An aspartate sits in a loop just beyond an alanine-rich helix in this target, a pentapeptide repeat-containing protein from an unclassified Acinetobacter. The binder, an antibody Fv, faces this loop, the helix and a neighbouring strand. All structures and outcomes here are computed predictions, with no binding measurements behind them.

Target: MTQNHEIKNRWTGEVLFTCEIPEGMESGMIARHVAEAAIAADANLRDANLRGADLYDADLRDADLYDADLRDADLRGANLRGANLRGAN

Starting binder: VH: EVQLVESGGGLVQPGGSLRLSCAASGFTISSYTMHWVRQAPGKGLEWVARINSDSGITRYADSVKGRFTISADTSKNTAYLQMNSLRAEDTAVYYCARVLDLRRYPGQFIGYWGQGTLVTVSS VL: DIQMTQSPSSLSASVGDRVTITCRASQDVILSIYNQLAWYQQKPGKAPKLLIYWASTLQSGVPSRFSGSGSGTDFTLTISSLQPEDFATYYCQQLYDTPYTFGQGTKVEIK

In silico complex, binder last:
């Protein structure tokens, strides 16, 4: 049975994006999977709460992450070509 | 039932402008990315543009950047393709298209197509 | 831009034959765990129809004689037993990076 996972607004907790997690996916891959799916969907990730997210090697091309909370996130190896990180921490 | 009906095609001179419409029914366009894909007579498929009308994010093929604008009017459940500075090579059937459910099927996979509208750019 | 090279450009086969069409991407098209590769069928005068997404997942309502395989850069569409209604042109498309390029198409004709 698949489960849903959400990306939420850092200030309000509003759900910005939801997707199903593939059956059997390792817990360490879930944050990257959900982030990549959201960006592929052109989701609005302004103000996203990604604090502590494991985004190692994530493909974040063209992401709009304006004011996103990236504190303690692992962005090593991530592809940020064209991403808007203005105001993100 | 998902339906996409394109309109607005026709004959136009080089350098002219034309606006295509894609009236959607059976779903709300703000819930899915909409695409335009074109096919020149006797040729293959060429992706043109996409819009997520909820986020406002658009993307374009390099061949049309600066000349074409994709947009949506969610109150009319309609997507548009404004085509300016038209060239002979823009002659094609233009398809409006909708993706699969992005929450379940990540990616921009096109699951639904209209029947197309012909644009002919000729002197 | 990612180039999509489809082979062959056309083929003729008999009803019942196994048909294989290949598609090669100029770079890896995997995102997360899913190949961003689709296959479409287009009959004359009609809009394309999605057959396969994620390189190998069959769209609802598509006959099981269609299958997709491959990963990364090399992909294959197989029709296990060709039927008269499979006369069409087939396209692959990468959805990894804009522009979302299509292969040149493969026209399948029934002998």
């Amino acid at each position: 049975m698949t489960q849903n996972h959400e990306i939420k607004n850092r200030w309000t907790g509003e759900v910005l994006f939801t997707c199903e997690i593939p059956e059997g996916m390792e817990s360490g891959m879930i944050a990257r999977h959900v982030a990549e799916a959201a960006i592929a969907a052109d989701a609005n990730l302004r103000d996203a709460n990604l604090r502590g997210a494991d985004l190692y090697d994530a493909d974040l091309r063209d992401a709009d992450l304006y004011d996103a909370d990236l504190r303690d996130a692992d962005l090593r190896g991530a592809n940020l070509r064209g991403a808007n990180l203005r105001g993100a921490n | 039932e998902v339906q996409l009906v394109e309109s607005g095609g026709g004959l136009v001179q080089p350098g002219g402008s034309l606006r295509l419409s894609c009236a959607a029914s059976g779903f709300t366009i703000s819930s899915y990315t909409m695409h335009w894909v074109r096919q020149a007579p006797g040729k293959g498929l060429e992706w043109v543009a996409r819009i997520n009308s909820d986020s406002g994010i658009t993307r374009y093929a390099d061949s049309v950047k600066g000349r074409f604008t994709i947009s949506a009017d969610t109150s009319k459940n309609t997507a548009y393709l404004q085509m300016n500075s038209l060239r002979a090579e823009d002659t094609a059937v233009y398809y409006c298209a909708r993706v699969l459910d992005l929450r379940r099927y990540p990616g921009q996979f096109i699951g639904y197509w209209g029947q197309g509208t012909l644009v002919t750019v000729s002197s | 831009d990612i180039q999509m090279t489809q082979s062959p450009s056309s083929l003729s086969a008999s009803v019942g034959d196994r048909v294989t069409i290949t598609c090669r991407a100029s770079q890896d098209v995997i995102l997360s765990i899913y190949n961003q590769l689709a296959w479409y069928q287009q009959k004359p005068g009609k809009a394309p129809k999605l057959l396969i997404y994620w390189a190998s997942t069959l769209q609802s309502g598509v006959p099981s004689r269609f299958s997709g395989s491959g990963s990364g850069t090399d992909f294959t569409l197989t029709i296990s037993s060709l039927q008269p209604e499979d006369f069409a042109t087939y396209y692959c498309q990468q959805l990894y990076d804009t522009p979302y390029t299509f292969g040149q198409g493969t026209k399948v004709e029934i002998k």

Numbering runs sequentially along each chain, making that aspartate the target's Asp42. Binder residues are marked heavy or light.

## Trial 1: heavy 50

Can heavy R50Y be regarded as beneficial for engaging the target? No, it is predicted to be detrimental. Heavy Arg50, in CDR-H2, forms a salt bridge with target Asp42, while the tyrosine variant cannot be placed reliably on the target. Losing the positive charge is the likely cause. The starting design remains the running best.

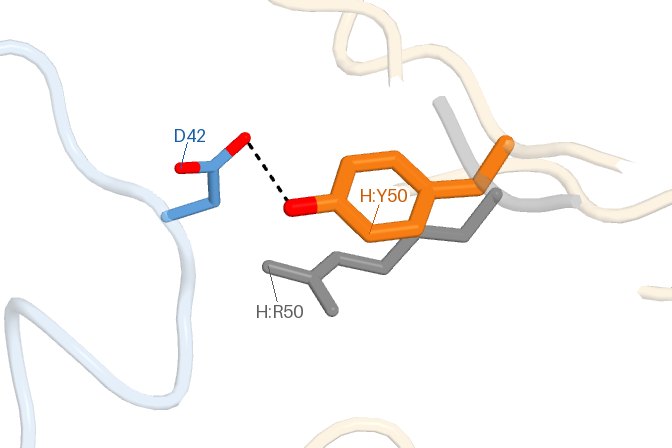
Heavy R50Y beside target Asp42, with the old side chain gray, the new one orange and target residues blue. The close-ups each come from a single predicted structure, whose polar contacts are dashed; the description keeps to bonds found in a majority of the models.

## Trial 2: heavy 108

Does heavy Q108Y raise, lower or preserve binding? It lowers predicted binding sharply. Heavy Gln108, in CDR-H3, hydrogen-bonds to the backbone of target Ala40, and tyrosine leaves the docking uncertain. A slender polar side chain may suit this helix end better than a more hydrophobic one. Glutamine stays.

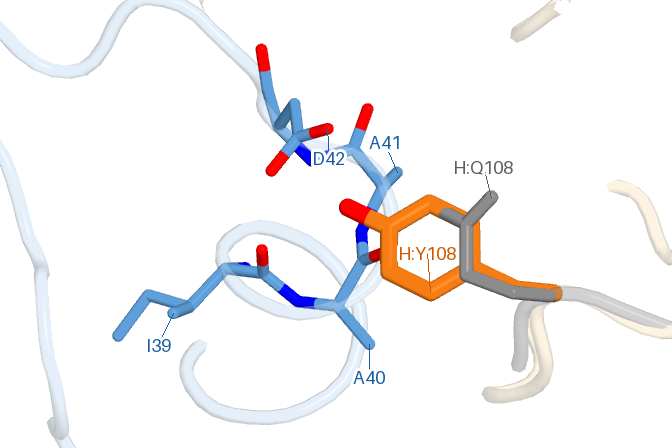
Heavy Q108Y laid onto the earlier pose, with target Ile39, Ala40, Ala41 and Asp42.

## Trial 3: light 96

What happens to binding when the binder carries light Y96N? Predicted binding stays about level. Light Tyr96, in CDR-L3, hydrogen-bonds to target Asp59 and rests against target Arg61. Asparagine keeps only the main-chain hydrogen bond to Arg61, suggesting that the ring's contacts add little. The change is not kept.

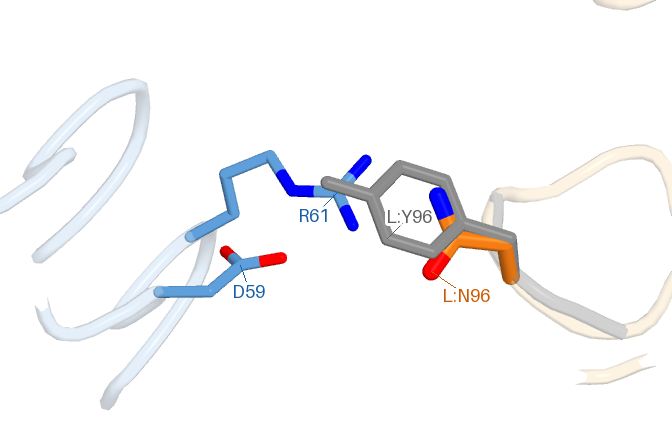
Light Y96N with target Asp59 and Arg61.

## Trial 4: light 32

After light S32L, does the binder attach better than before? No, it is predicted to attach far less well. Light Ser32, in CDR-L1, hydrogen-bonds to target His33 and, through backbone, to target Glu36. No dependable arrangement emerges with leucine, which lacks the hydroxyl and may crowd the helix. Serine stays.

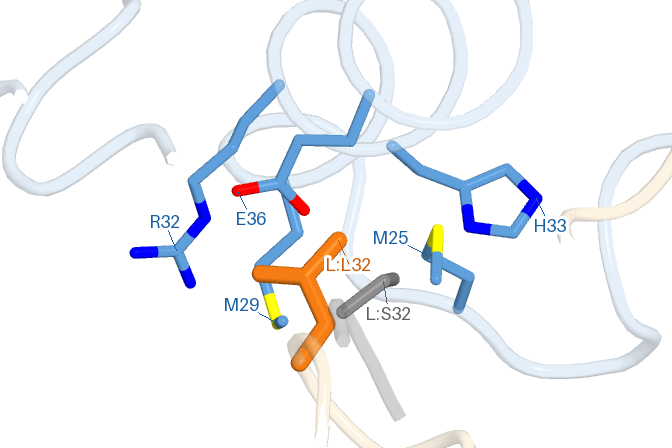
Light S32L laid onto the earlier pose, with target Met25, Met29, Arg32, His33 and Glu36.

## Trial 5: light 33 and 97

Would you expect light I33E+D97N to help the binder engage? No, the prediction is that it greatly hinders engagement. Light Ile33 lies against target Pro22 and Met25, while light Asp97 forms salt bridges with target Arg61 and Arg81. The variant puts charge on a hydrophobic patch and neutralizes the arginines' partner. Either could explain its uncertain placement, and neither change is kept.

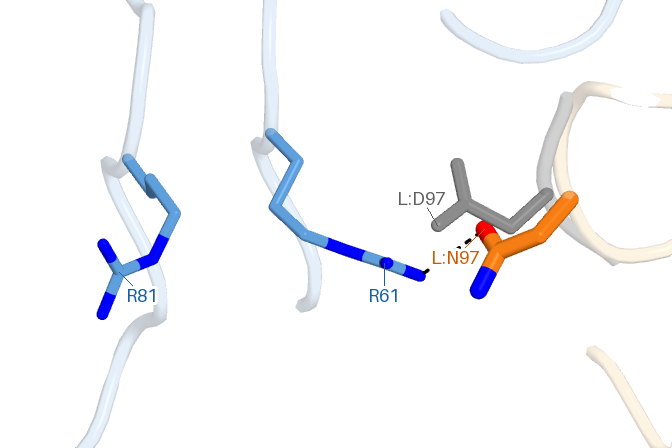
Light D97N with target Arg61 and Arg81.

## Trial 6: heavy 50 and 107

Is it true that heavy R50G+G107D would impair recognition? True, predicted recognition is severely impaired. Glycine cannot reproduce heavy Arg50's salt bridge to target Asp42, and aspartate adds bulk and charge where heavy Gly107 only grazes target Ala40. The complex is poorly defined. This fits a need for charge at heavy 50, though the two effects cannot be separated. Both changes are dropped.

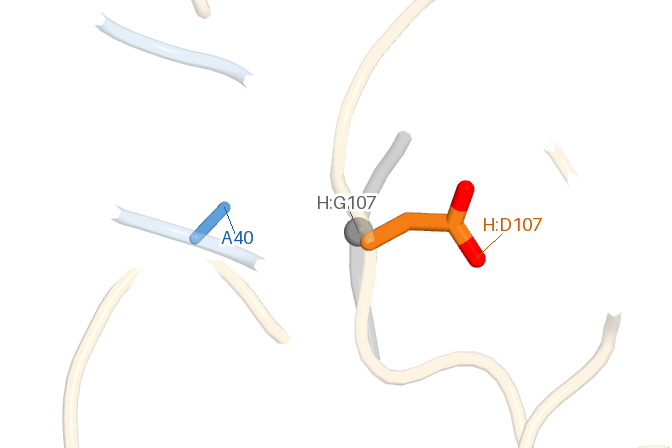
Heavy G107D laid onto the earlier pose, with target Ala40.

## Trial 7: light 33 and 97

Can light I33R+D97S be considered beneficial? No, it is predicted to be detrimental. The variant finds no convincing fit to replace light Ile33's packing on target Pro22 and Met25 or light Asp97's salt bridges. Either charge at light 33 has now fared poorly, but always alongside loss of the aspartate, so the blame stays unassigned. The starting design is still the running best.

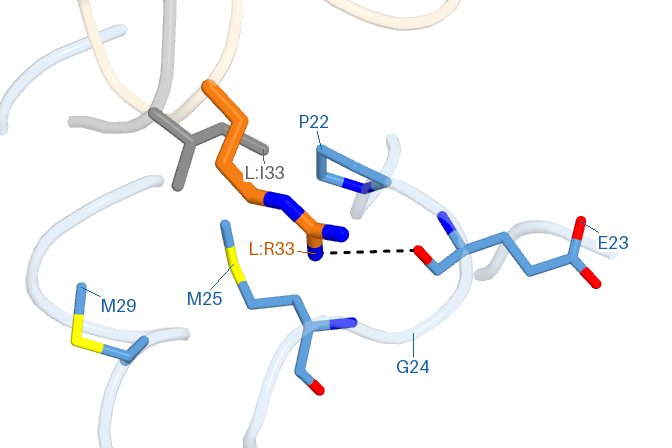
Light I33R with target Pro22, Glu23, Gly24, Met25 and Met29.

## Trial 8: heavy 102

Does heavy L102Y raise, lower or preserve binding? It raises predicted binding. Heavy Leu102, in CDR-H3, makes no lasting contact, whereas tyrosine packs against target Phe17 and Ala41. The longer aromatic side chain probably covers nonpolar surface that leucine cannot reach. A close approach of like charges, light Asp97 and target Asp62, also disappears. This becomes the running best.

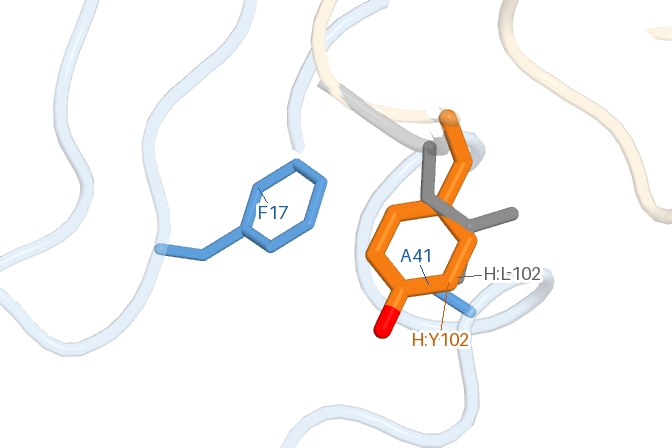
Heavy L102Y with target Phe17 and Ala41.

## Trial 9: heavy 55

What becomes of binding with heavy S55D? Predicted binding deteriorates badly. Heavy Ser55, in CDR-H2, hydrogen-bonds to the backbone of target Asp42 and touches target Asn44. The aspartate variant has no trustworthy placement, plausibly because this acidic surface repels another negative charge. Serine stays.

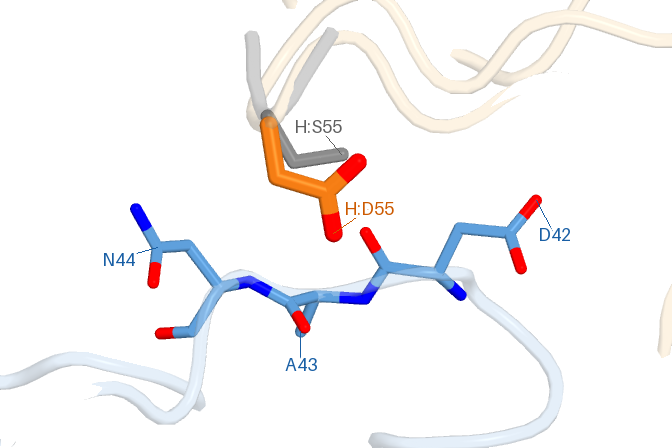
Heavy S55D laid onto the earlier pose, with target Asp42, Ala43 and Asn44.

## Trial 10: heavy 57 and light 95

With heavy I57K + light L95V, does the binder attach better? Yes, it is predicted to attach better. Heavy Lys57 leans on target Asp42 as isoleucine did, and neither residue at light 95 holds a contact. Heavy Arg50 gains hydrogen bonds to the backbone of target Ala40 and Ala41, while heavy Gln108 loses its bond to Ala40. Lysine plausibly suits the acidic surroundings, but neither change is tested alone. Both join the running best.

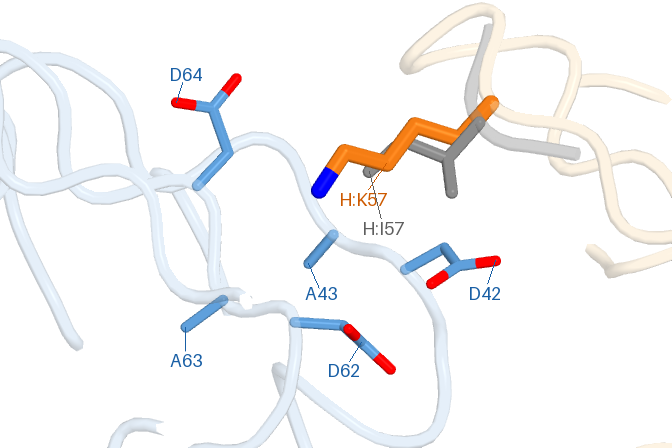
Heavy I57K with target Asp42, Ala43, Asp62, Ala63 and Asp64.

## Trial 11: heavy 108

Would you expect heavy Q108L to help? No, it is expected to hinder engagement greatly. Heavy Gln108 now only brushes target Ala40 and Ala41. Leucine packs against target Asp42, and the binder shifts. New contacts form, including a bond from heavy Gly107 to Ala40, but heavy Arg50 loses its bonds to both alanines' backbone and heavy Asn52 its bond to Ala41. A hydrophobic group here seems to disturb that polar network, so glutamine stays.

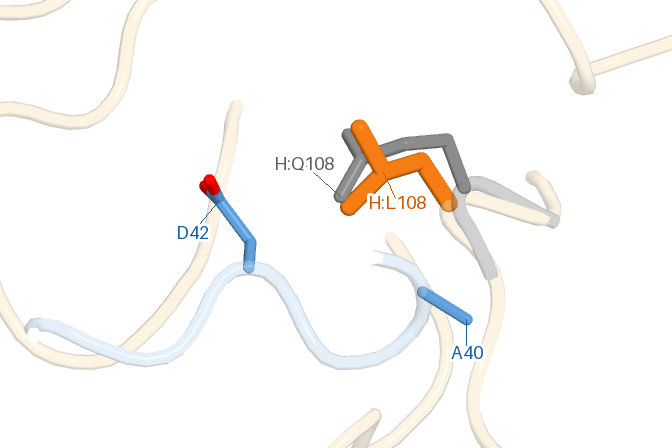
Heavy Q108L, the old binder laid onto the new pose, with target Ala40 and Asp42.

## Trial 12: heavy 55

Is it true that heavy S55W would impair recognition? Not true; predicted recognition stays roughly steady. Tryptophan retains serine's hydrogen bond to the target Asp42 backbone and its contact with Asn44, and spreads over target Asp42, Ala43 and Asp64. Heavy Lys57 gains a salt bridge to Asp64. There is evidently room for bulk, but the added contacts bring no clear benefit, and the running best is unchanged.

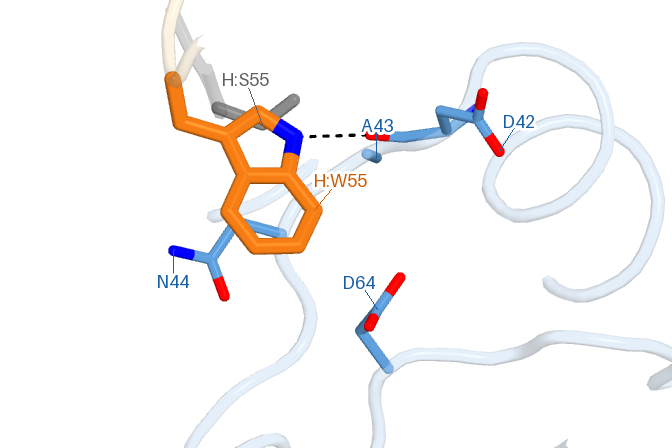
Heavy S55W with target Asp42, Ala43, Asn44 and Asp64.

## Trial 13: heavy 55

Can heavy S55Y be counted as beneficial? No, it is predicted to be highly detrimental. Tyrosine packs against target Asn44 and Asp64 and hydrogen-bonds to the backbone of Ala43, where serine bonds to Asp42. Light Leu31 gains contact with target Ala40, but heavy Arg50 and Asn52 lose their bonds to the helix-end backbone. Since tryptophan is tolerated, this rearranged bonding is a likelier cause than size. Serine stays.

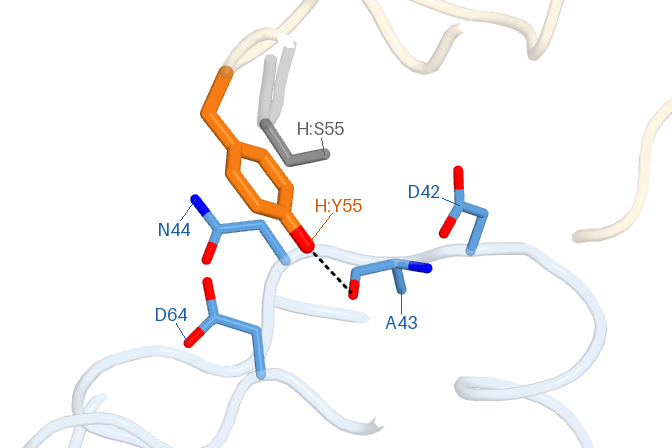
Heavy S55Y, the old binder laid onto the new pose, with target Asp42, Ala43, Asn44 and Asp64.

## Trial 14: heavy 102 and 104

Does heavy Y102V+R104K raise, lower or preserve binding? It lowers predicted binding steeply. Valine keeps tyrosine's contact with target Ala41 but misses Phe17. Lysine, though still positive, loses arginine's packing and salt bridge with target Glu20. Heavy Gln108 regains its bond to target Ala40 and CDR-L1 adds some packing, yet the helix-end bonds of heavy Arg50 and Asn52 go again. Shorter reach could matter at either position, and neither change is kept.

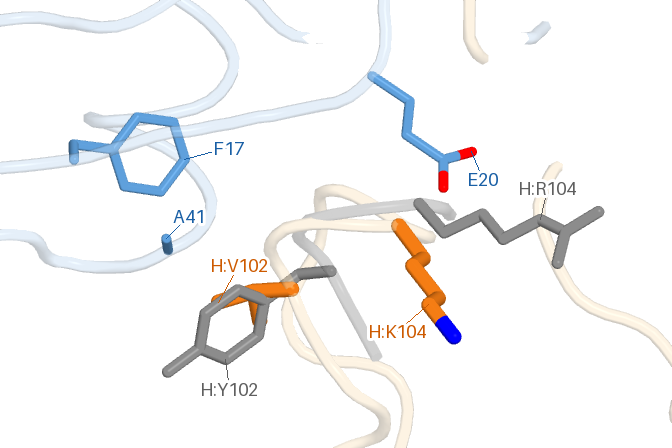
Heavy Y102V+R104K with target Phe17, Glu20 and Ala41.

## Trial 15: light 34

What happens to binding when the binder carries light Y34H? Predicted binding improves. Light Tyr34, in CDR-L1, lies against target Pro22 and His33, while the smaller histidine only skims His33. These contacts do not explain the gain. The change is kept.

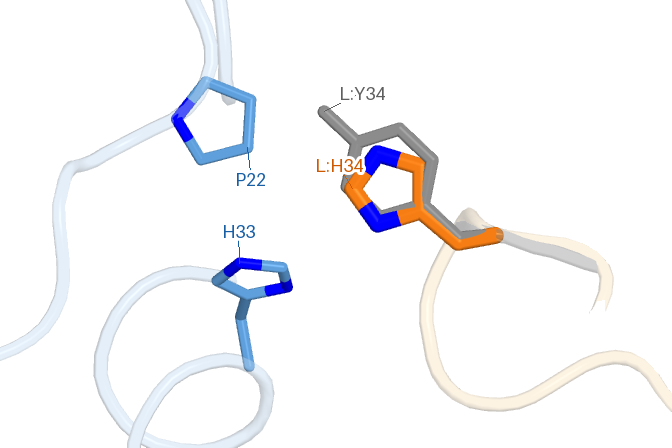
Light Y34H with target Pro22 and His33.

## The resulting design

The overall best carries heavy I57K+L102Y and light Y34H+L95V. It is predicted to bind far better than the start, with a confidently modelled interface.

Final binder: VH: EVQLVESGGGLVQPGGSLRLSCAASGFTISSYTMHWVRQAPGKGLEWVARINSDSGKTRYADSVKGRFTISADTSKNTAYLQMNSLRAEDTAVYYCARVLDYRRYPGQFIGYWGQGTLVTVSS VL: DIQMTQSPSSLSASVGDRVTITCRASQDVILSIHNQLAWYQQKPGKAPKLLIYWASTLQSGVPSRFSGSGSGTDFTLTISSLQPEDFATYYCQQVYDTPYTFGQGTKVEIK

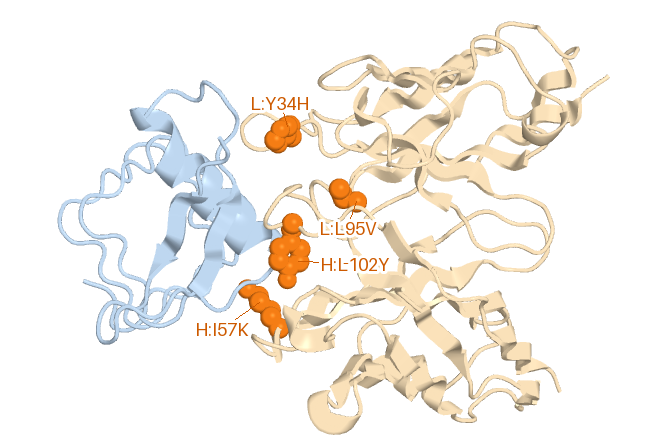
The whole final complex, target pale blue and binder pale orange, with side chains that differ from the start as orange spheres.

## What this target wants

Around target Asp42 and Asp62, the predictions favor positive side chains: heavy Arg50, Lys57 and Arg59 all form salt bridges with Asp42 in the final model. They also favor preserving the hydrogen bonds from heavy Arg50, Asn52 and Ser55 to the target backbone between Ala40 and Asp42. Avoid aspartate or tyrosine at heavy 55, and leucine or tyrosine in place of heavy Gln108.

Along the strand, they favor an aromatic residue at heavy 102 reaching target Phe17, with heavy Arg104 retained opposite Glu20.

On the light chain, they favor small, polar Ser32 against target His33, and histidine over tyrosine at 34. Hydrophobic light Ile33 on target Pro22 and Met25 and acidic light Asp97 opposite Arg61 look worth keeping, though they are only tested together. The ring at light 96 appears dispensable.